# Mutating a minibinder against bacterial hypoxanthine phosphoribosyltransferase

Target sequence: MKEIESILYTEEVIKEKCYELGKKISEDYSGELLVVGILKGAVPFMAELIKRIDLPIIIDFMDVSSYEGTTTSGEVRILKDLEFRVEGRDVLIVEDIIDTGLTLSYLTEVIKKRGAKSVEICSMLTKPKRRKVYVNAKYVGFEIDDKFVVGYGMDYNEKYRNLPYVGILSESVYK

Starting binder: SMTPEETEEKIVDTGNKSSEFNNKQMLDFVAMLEELLREETDEDTKAFIAENLRLVQSDADFRMAQ

The predicted pose of the binder on its target:
């Protein structure tokens, strides 16, 4: 695909990481786990990851809009909230990539205030150089430099989500 | 003393390592943020420290309440 400069992580590499993460998650919990995917980007990664979690799980989703222009108040609009109550539950938030941390810091605070027993984050990717606020991600697939990535759920203008890999988007597409 | 940029970088770098912190290390992180907040004079940097302190304190309290 000409629009993809290079493949950063192949489908096989991502699946291998999901085995690793799934094993670690399975070892760290002893009961039912509520796994919350952040729509839409987390869907492919979450689909692979949950097959590697050897625990009883319930899956749920949130859809949120990011808010830009305020780093200190970091407010996020919830477009679709959880179906299941979080009170007393172990909650694992699943994301495709952690960039600034604003969305995830907001969501973890919301879920804590709703009375979750525990809240942890599993993210396929993280860009630590892009961080603007504290966020604790217990399970991380890959740490990457500040490059524009697409695929495996991640998009540019709703395109490329269905690529079976993580690719670096050519600058000619978005600049 | 550190510049605002150096202060923010220190906070971000420490936070990025915090997934492996035990309870003492989390409390040490809270204490570091409290000291930085006390010493900082730049209003924008103070706001950055205060917000991160709120988030780290919330996480520390949450972990220890379990």
């Amino acid at each position: 695909m000409k629009e993809i400069e290079s493949i950063l992580y192949t489908e096989e590499v991502i699946k291998e990481k999901c085995y690793e993460l799934g094993k670690k998650i399975s070892e760290d919990y002893s009961g039912e786990l509520l796994v919350v995917g952040i729509l839409k980007g987390a869907v492919p990664f979450m689909a692979e990851l949950i097959k590697r979690i050897d625990l009883p799980i319930i899956i749920d989703f949130m859809d949120v809009s990011s808010y830009e222009g305020t780093t200190t108040s970091g407010e996020v609009r919830i477009l679709k909230d959880l179906e299941f109550r979080v009170e007393g539950r172990d909650v694992l938030i699943v994301e495709d990539i952690i960039d600034t941390g604003l969305t995830l810091s907001y969501l973890t605070e919301v879920i804590k205030k709703r009375g979750a027993k525990s809240v942890e984050i599993c993210s396929m990717l993280t860009k630590p150089k892009r961080r603007k606020v504290y966020v604790n991600a217990k399970y991380v697939g890959f740490e990457i430099d500040d490059k524009f990535v697409v695929g495996y759920g991640m998009d540019y203008n709703e395109k490329y989500r269905n690529l079976p890999y993580v690719g670096i988007l050519s600058e000619s597409v978005y600049k | 003393s550190m510049t605002p940029e150096e202060t923010e970088e220190k906070i971000v770098d420490t936070g990025n390592k915090s997934s492996e912190f035990n309870n003492k290390q989390m409390l040490d992180f809270v204490a570091m943020l409290e000291e930085l907040l006390r010493e900082e004079t730049d209003e924008d940097t103070k706001a950055f420290i205060a917000e991160n302190l709120r988030l780290v304190q919330s996480d520390a309290d949450f972990r220890m309440a379990q």

Every structure and outcome here is a computed prediction, with nothing measured at the bench.

## E51F

Does E51F make the binder stick better to the target? No, predicted binding stays roughly where it was. In binder helix 3, E51 has no steady partner, while phenylalanine rests against target V133. That added contact brings no clear benefit, so the starting design remains the incumbent.

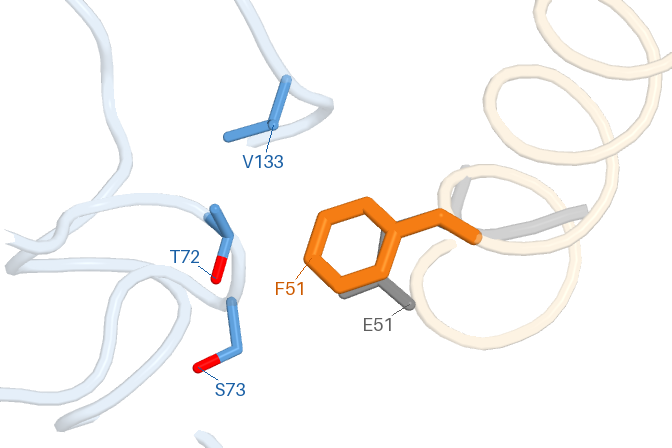
E51F near target T72, S73 and V133, with the old side chain gray, the new one orange and target residues blue. In every panel, a dashed line is a polar contact in that particular model; a bond that most other predictions lack is treated as absent in the text.

## S18D, F29M and V56F

Would ordering S18D, F29M and V56F give me a better binder? No, a far worse one is predicted. In the incumbent, F29 and V56 press on target Y134, and S18 grazes Y134 and N136. The candidate cannot be placed reliably and is dropped. Disturbing the tyrosine's surroundings is a plausible cause, though no single mutation can be blamed.

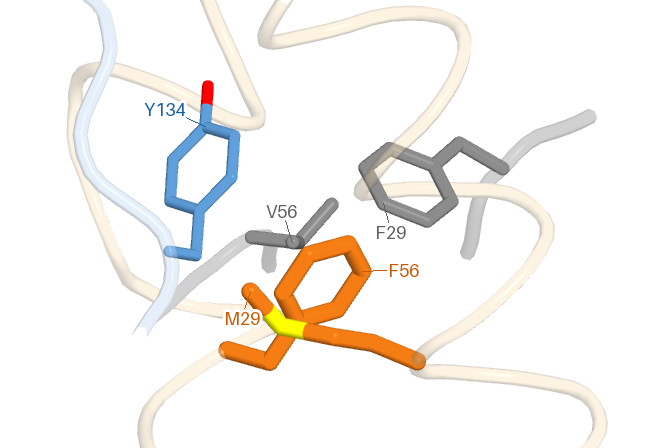
F29M and V56F laid onto the incumbent's pose beside target Y134.

## S18A

Does binding get worse or better with S18A? Better, according to the prediction. Serine in binder helix 1 only skims target Y134 and N136, whereas alanine settles against Y134. A small nonpolar group probably suits the aromatic ring better than a hydroxyl does. S18A is carried forward.

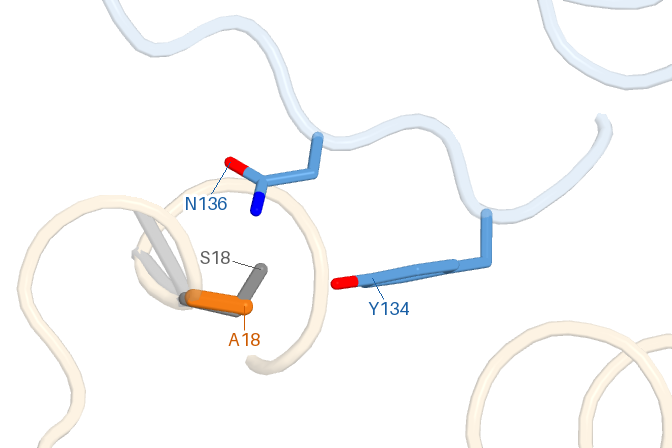
S18A beside target Y134 and N136.

## F29L

Does F29L strengthen the binder's hold? No, it weakens predicted binding. From binder helix 2, phenylalanine lies against target Y134, but leucine hardly reaches it. The larger ring seems to bridge a gap, and the incumbent keeps it.

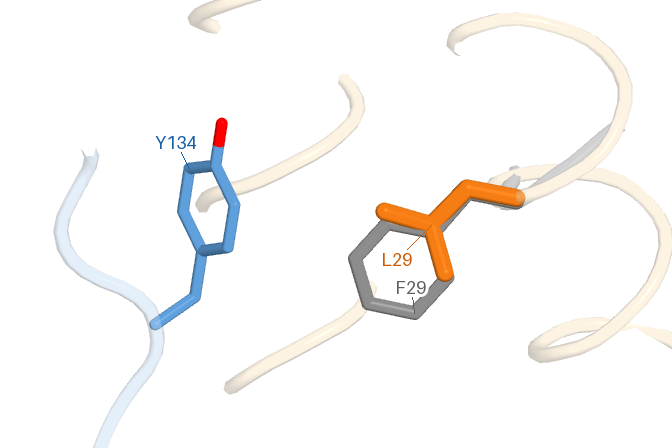
F29L beside target Y134.

## F21L, N22D and N52Q

Would F21L, N22D and N52Q give me a better binder? No, an equivalent one is expected. Binder loop positions 21 and 22 have no lasting contact before or after. Q52 preserves the hydrogen bond to the backbone of target Y134 and also touches V133. Elsewhere, helix 1 gains contacts with target R131 and N136, while binder L55 leaves S105. The incumbent stays.

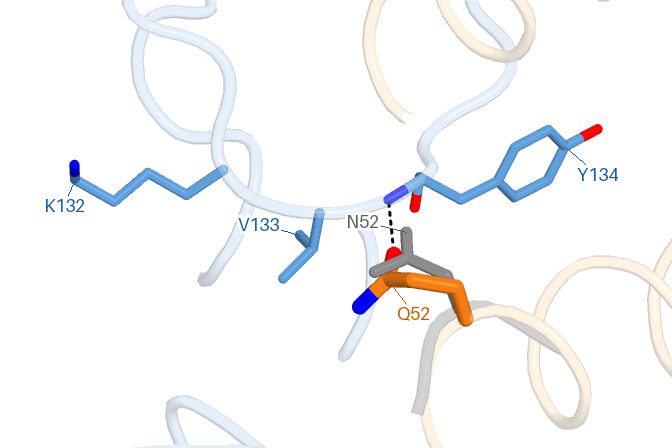
N52Q beside target K132, V133 and Y134.

## F48E, E51R and V56L

Is binding worse or better with F48E, E51R and V56L? Worse, as modelled. Glutamate gives up F48's packing against target K132 without forming a salt bridge, and R51 finds no steady partner. L56 still meets target Y134, but binder A18 and F29 lose that ring as I11 gains it. Either disruption could matter, and the candidate is set aside.

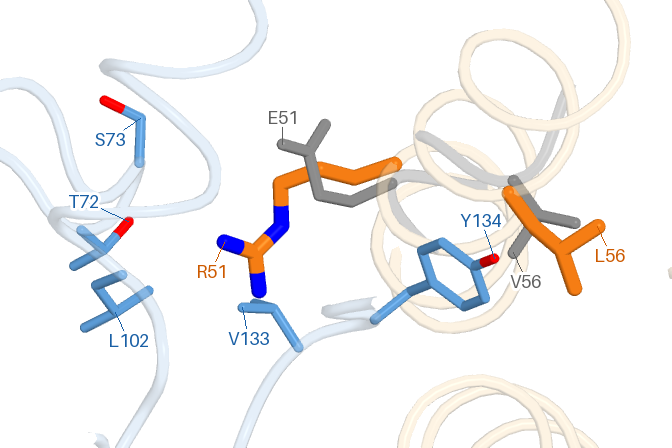
V56L and E51R with target T72, S73, L102, V133 and Y134.

## N16D, E51L and S58G

Do N16D, E51L and S58G make the binder stick better? No, predicted binding gets worse. D16 forms a salt bridge with target R131 but loses N16's packing and backbone hydrogen bond at P128. Glycine removes S58's hydrogen bonds to target E109 and K112. L51 reaches target V133, and binder R54 and D59 gain salt bridges, apparently without making up the loss. None of these mutations is kept.

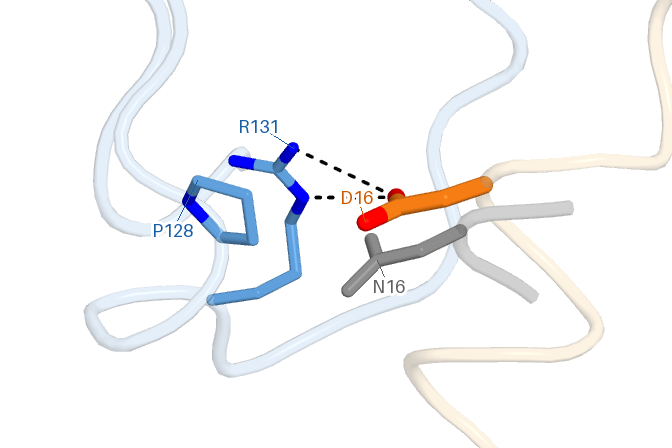
N16D beside target P128 and R131.

## L55I

Would ordering L55I improve on the incumbent? No, it gives a worse binder in the prediction. Leucine in binder helix 3 spans target S105, E109 and Y134, while isoleucine retains only Y134. Branching closer to the backbone probably fits this surface less well, even though both side chains are hydrophobic and equal in size. L55 stays.

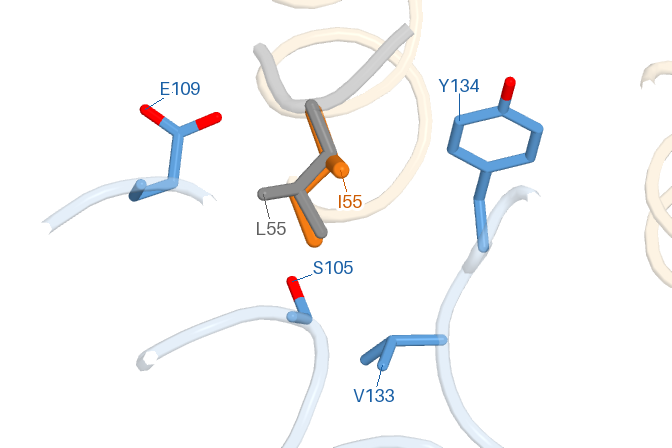
L55I among target S105, E109, V133 and Y134.

## V12L

Which way does binding move with V12L? It is predicted to get better. Valine in binder helix 1 touches only target R131, while leucine extends along R131, K132 and V133. This broader packing appears to outweigh binder L55's lost contacts with S105 and Y134. V12L joins S18A in the incumbent.

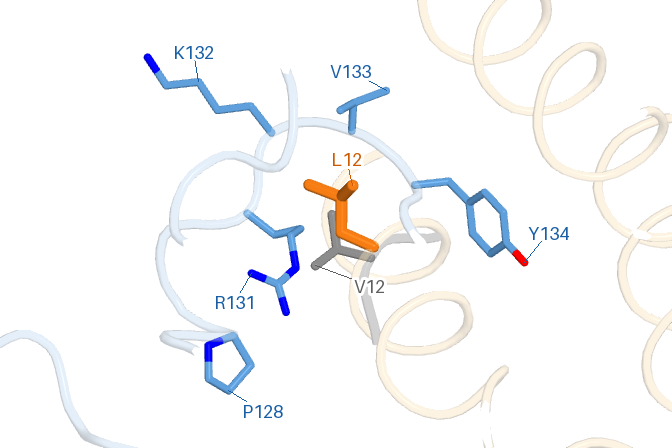
V12L with target P128 and R131 through Y134.

## L12Y

Does L12Y tighten binding? No, predicted binding becomes far worse. Tyrosine covers the same target residues as leucine and adds hydrogen bonds to the backbones of R131 and K132. However, binder N16 loses its hold on target P128, and S58 its bond to K112. The bulky ring may shift the binder out of position, so L12 remains.

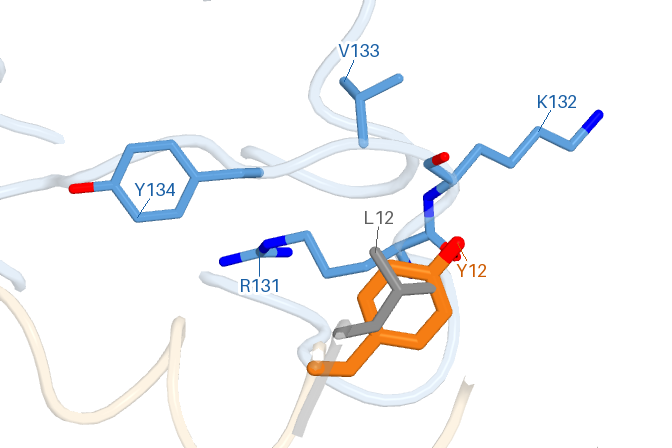
L12Y beside target R131 through Y134.

## L12Y, G15A and D59E

Would L12Y, G15A and D59E together give me a better binder? No, a much worse one is expected. Y12 lies against target P128 and R131, abandoning K132 and V133, while binder N16 loses both its partners. A15 meets target Y134, and E59 trades hydrogen bonds to Y134 and N136 for a salt bridge with K112. Both Y12 candidates disrupt N16, suggesting a shared cause, though the other mutations may contribute. The incumbent holds.

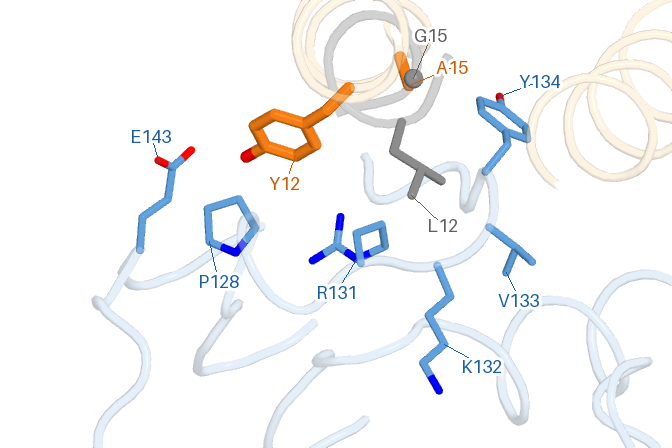
L12Y and G15A with target P128, R131 through Y134, and E143.

## I11V, L12V and E20K

Does binding get worse or better with I11V, L12V and E20K? Worse, by the prediction. Binder positions 11 and 20 make no steady contact in either form, while valine at 12 lets go of target K132 and V133. Undoing the earlier gain from leucine is the likeliest cause, and the candidate is dropped.

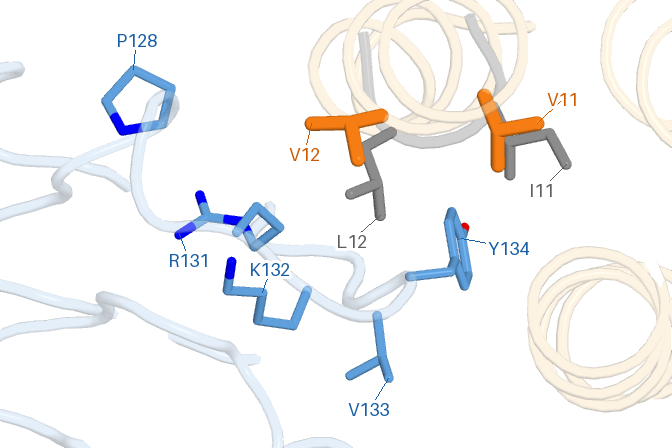
L12V and I11V near target P128 and R131 through Y134.

## D61E

Does D61E help the binder stick? No, computed binding is about the same. Neither acid at this helix 3 position engages the target consistently, so the extra length seems to have little to act on. The incumbent is unchanged.

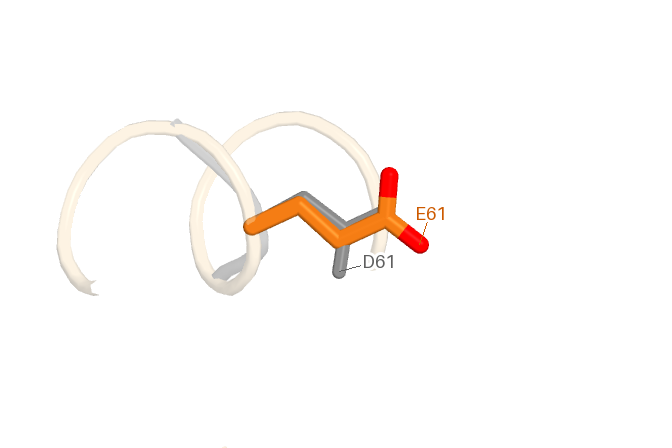
D61E, with no target residue close enough to draw.

## D13E, N52Q and Q57R

Would ordering D13E, N52Q and Q57R give me a better binder? Yes, a better one is predicted. Binder positions 13 and 57 remain without steady partners, and Q52 keeps the bond to the backbone of target Y134. The gains appear elsewhere: binder L55 returns to Y134, and R63 forms a salt bridge with target E120. The effect may be indirect and cannot be assigned to one mutation. All three are carried forward.

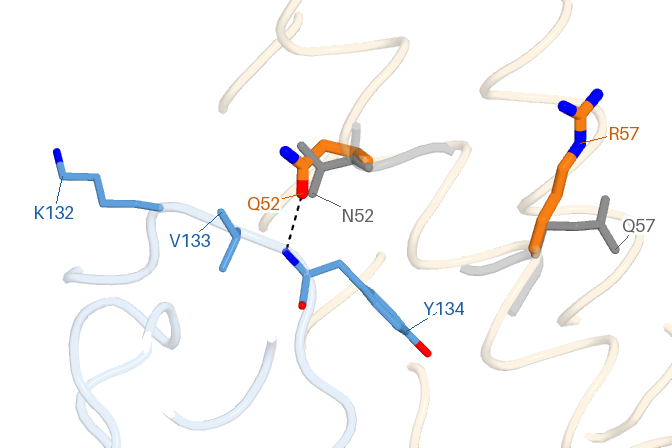
N52Q and Q57R with target K132, V133 and Y134.

## E9A, N22D and A31D

Is binding worse or better with E9A, N22D and A31D? Neither, as modelled. These binder positions, in helix 1, a loop and helix 2, lack stable target contacts before and after, which probably explains why their charge changes matter little. The incumbent stays.

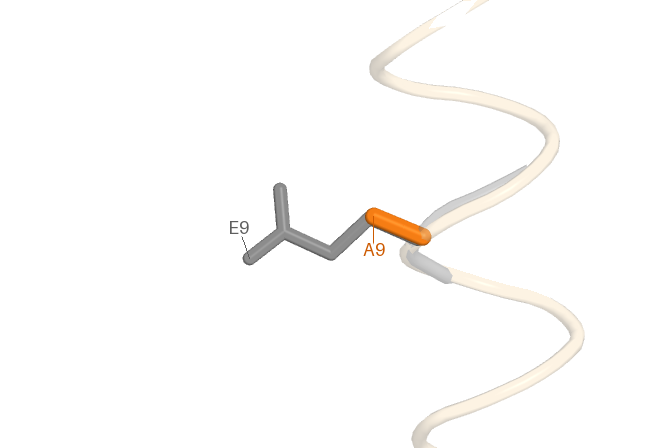
E9A, with no target residue close enough to draw.

## The design with V12L, D13E, S18A, N52Q and Q57R

The best design overall has a confidently modelled interface and is predicted to bind far better than the start.

Final binder: SMTPEETEEKILETGNKASEFNNKQMLDFVAMLEELLREETDEDTKAFIAEQLRLVRSDADFRMAQ

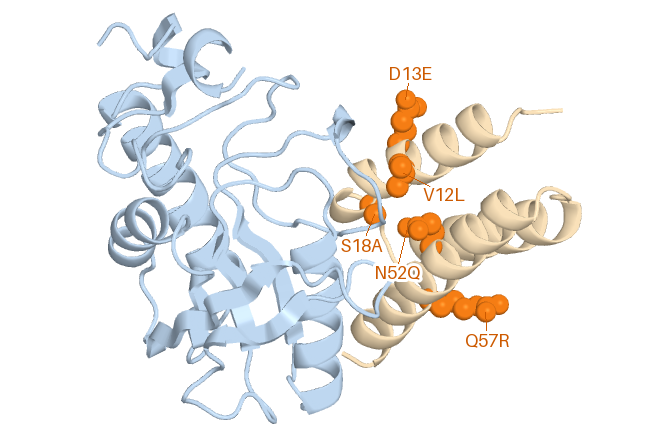
The final complex, with the target pale blue, the binder pale orange and side chains that differ from the start as orange spheres.

## What this target wants from a binder

The predictions favor close nonpolar packing around target Y134, supplied by the binder's small A18, aromatic F29, and aliphatic L55 and V56. Polar groups complete this site: an amide at binder position 52 bonds to the tyrosine's backbone, and D59 bonds to target Y134 and N136.

Along target R131 to V133, leucine is favored at binder position 12, with N16 holding P128 and R131. In helix 3, the favored design pairs binder S58 with target E109 and R63 with E120, while the ring of F62 covers target K112, S118 and V119.

The predictions argue against valine and especially tyrosine at binder position 12, leucine at 29 and isoleucine at 55. Combinations that enlarge V56 or remove the hydrogen bonds of N16 and S58 also fare poorly, though the individual effects are unresolved. They favor extending the packing while preserving those bonds, since a new salt bridge or hydrogen bond alone does not ensure better predicted binding.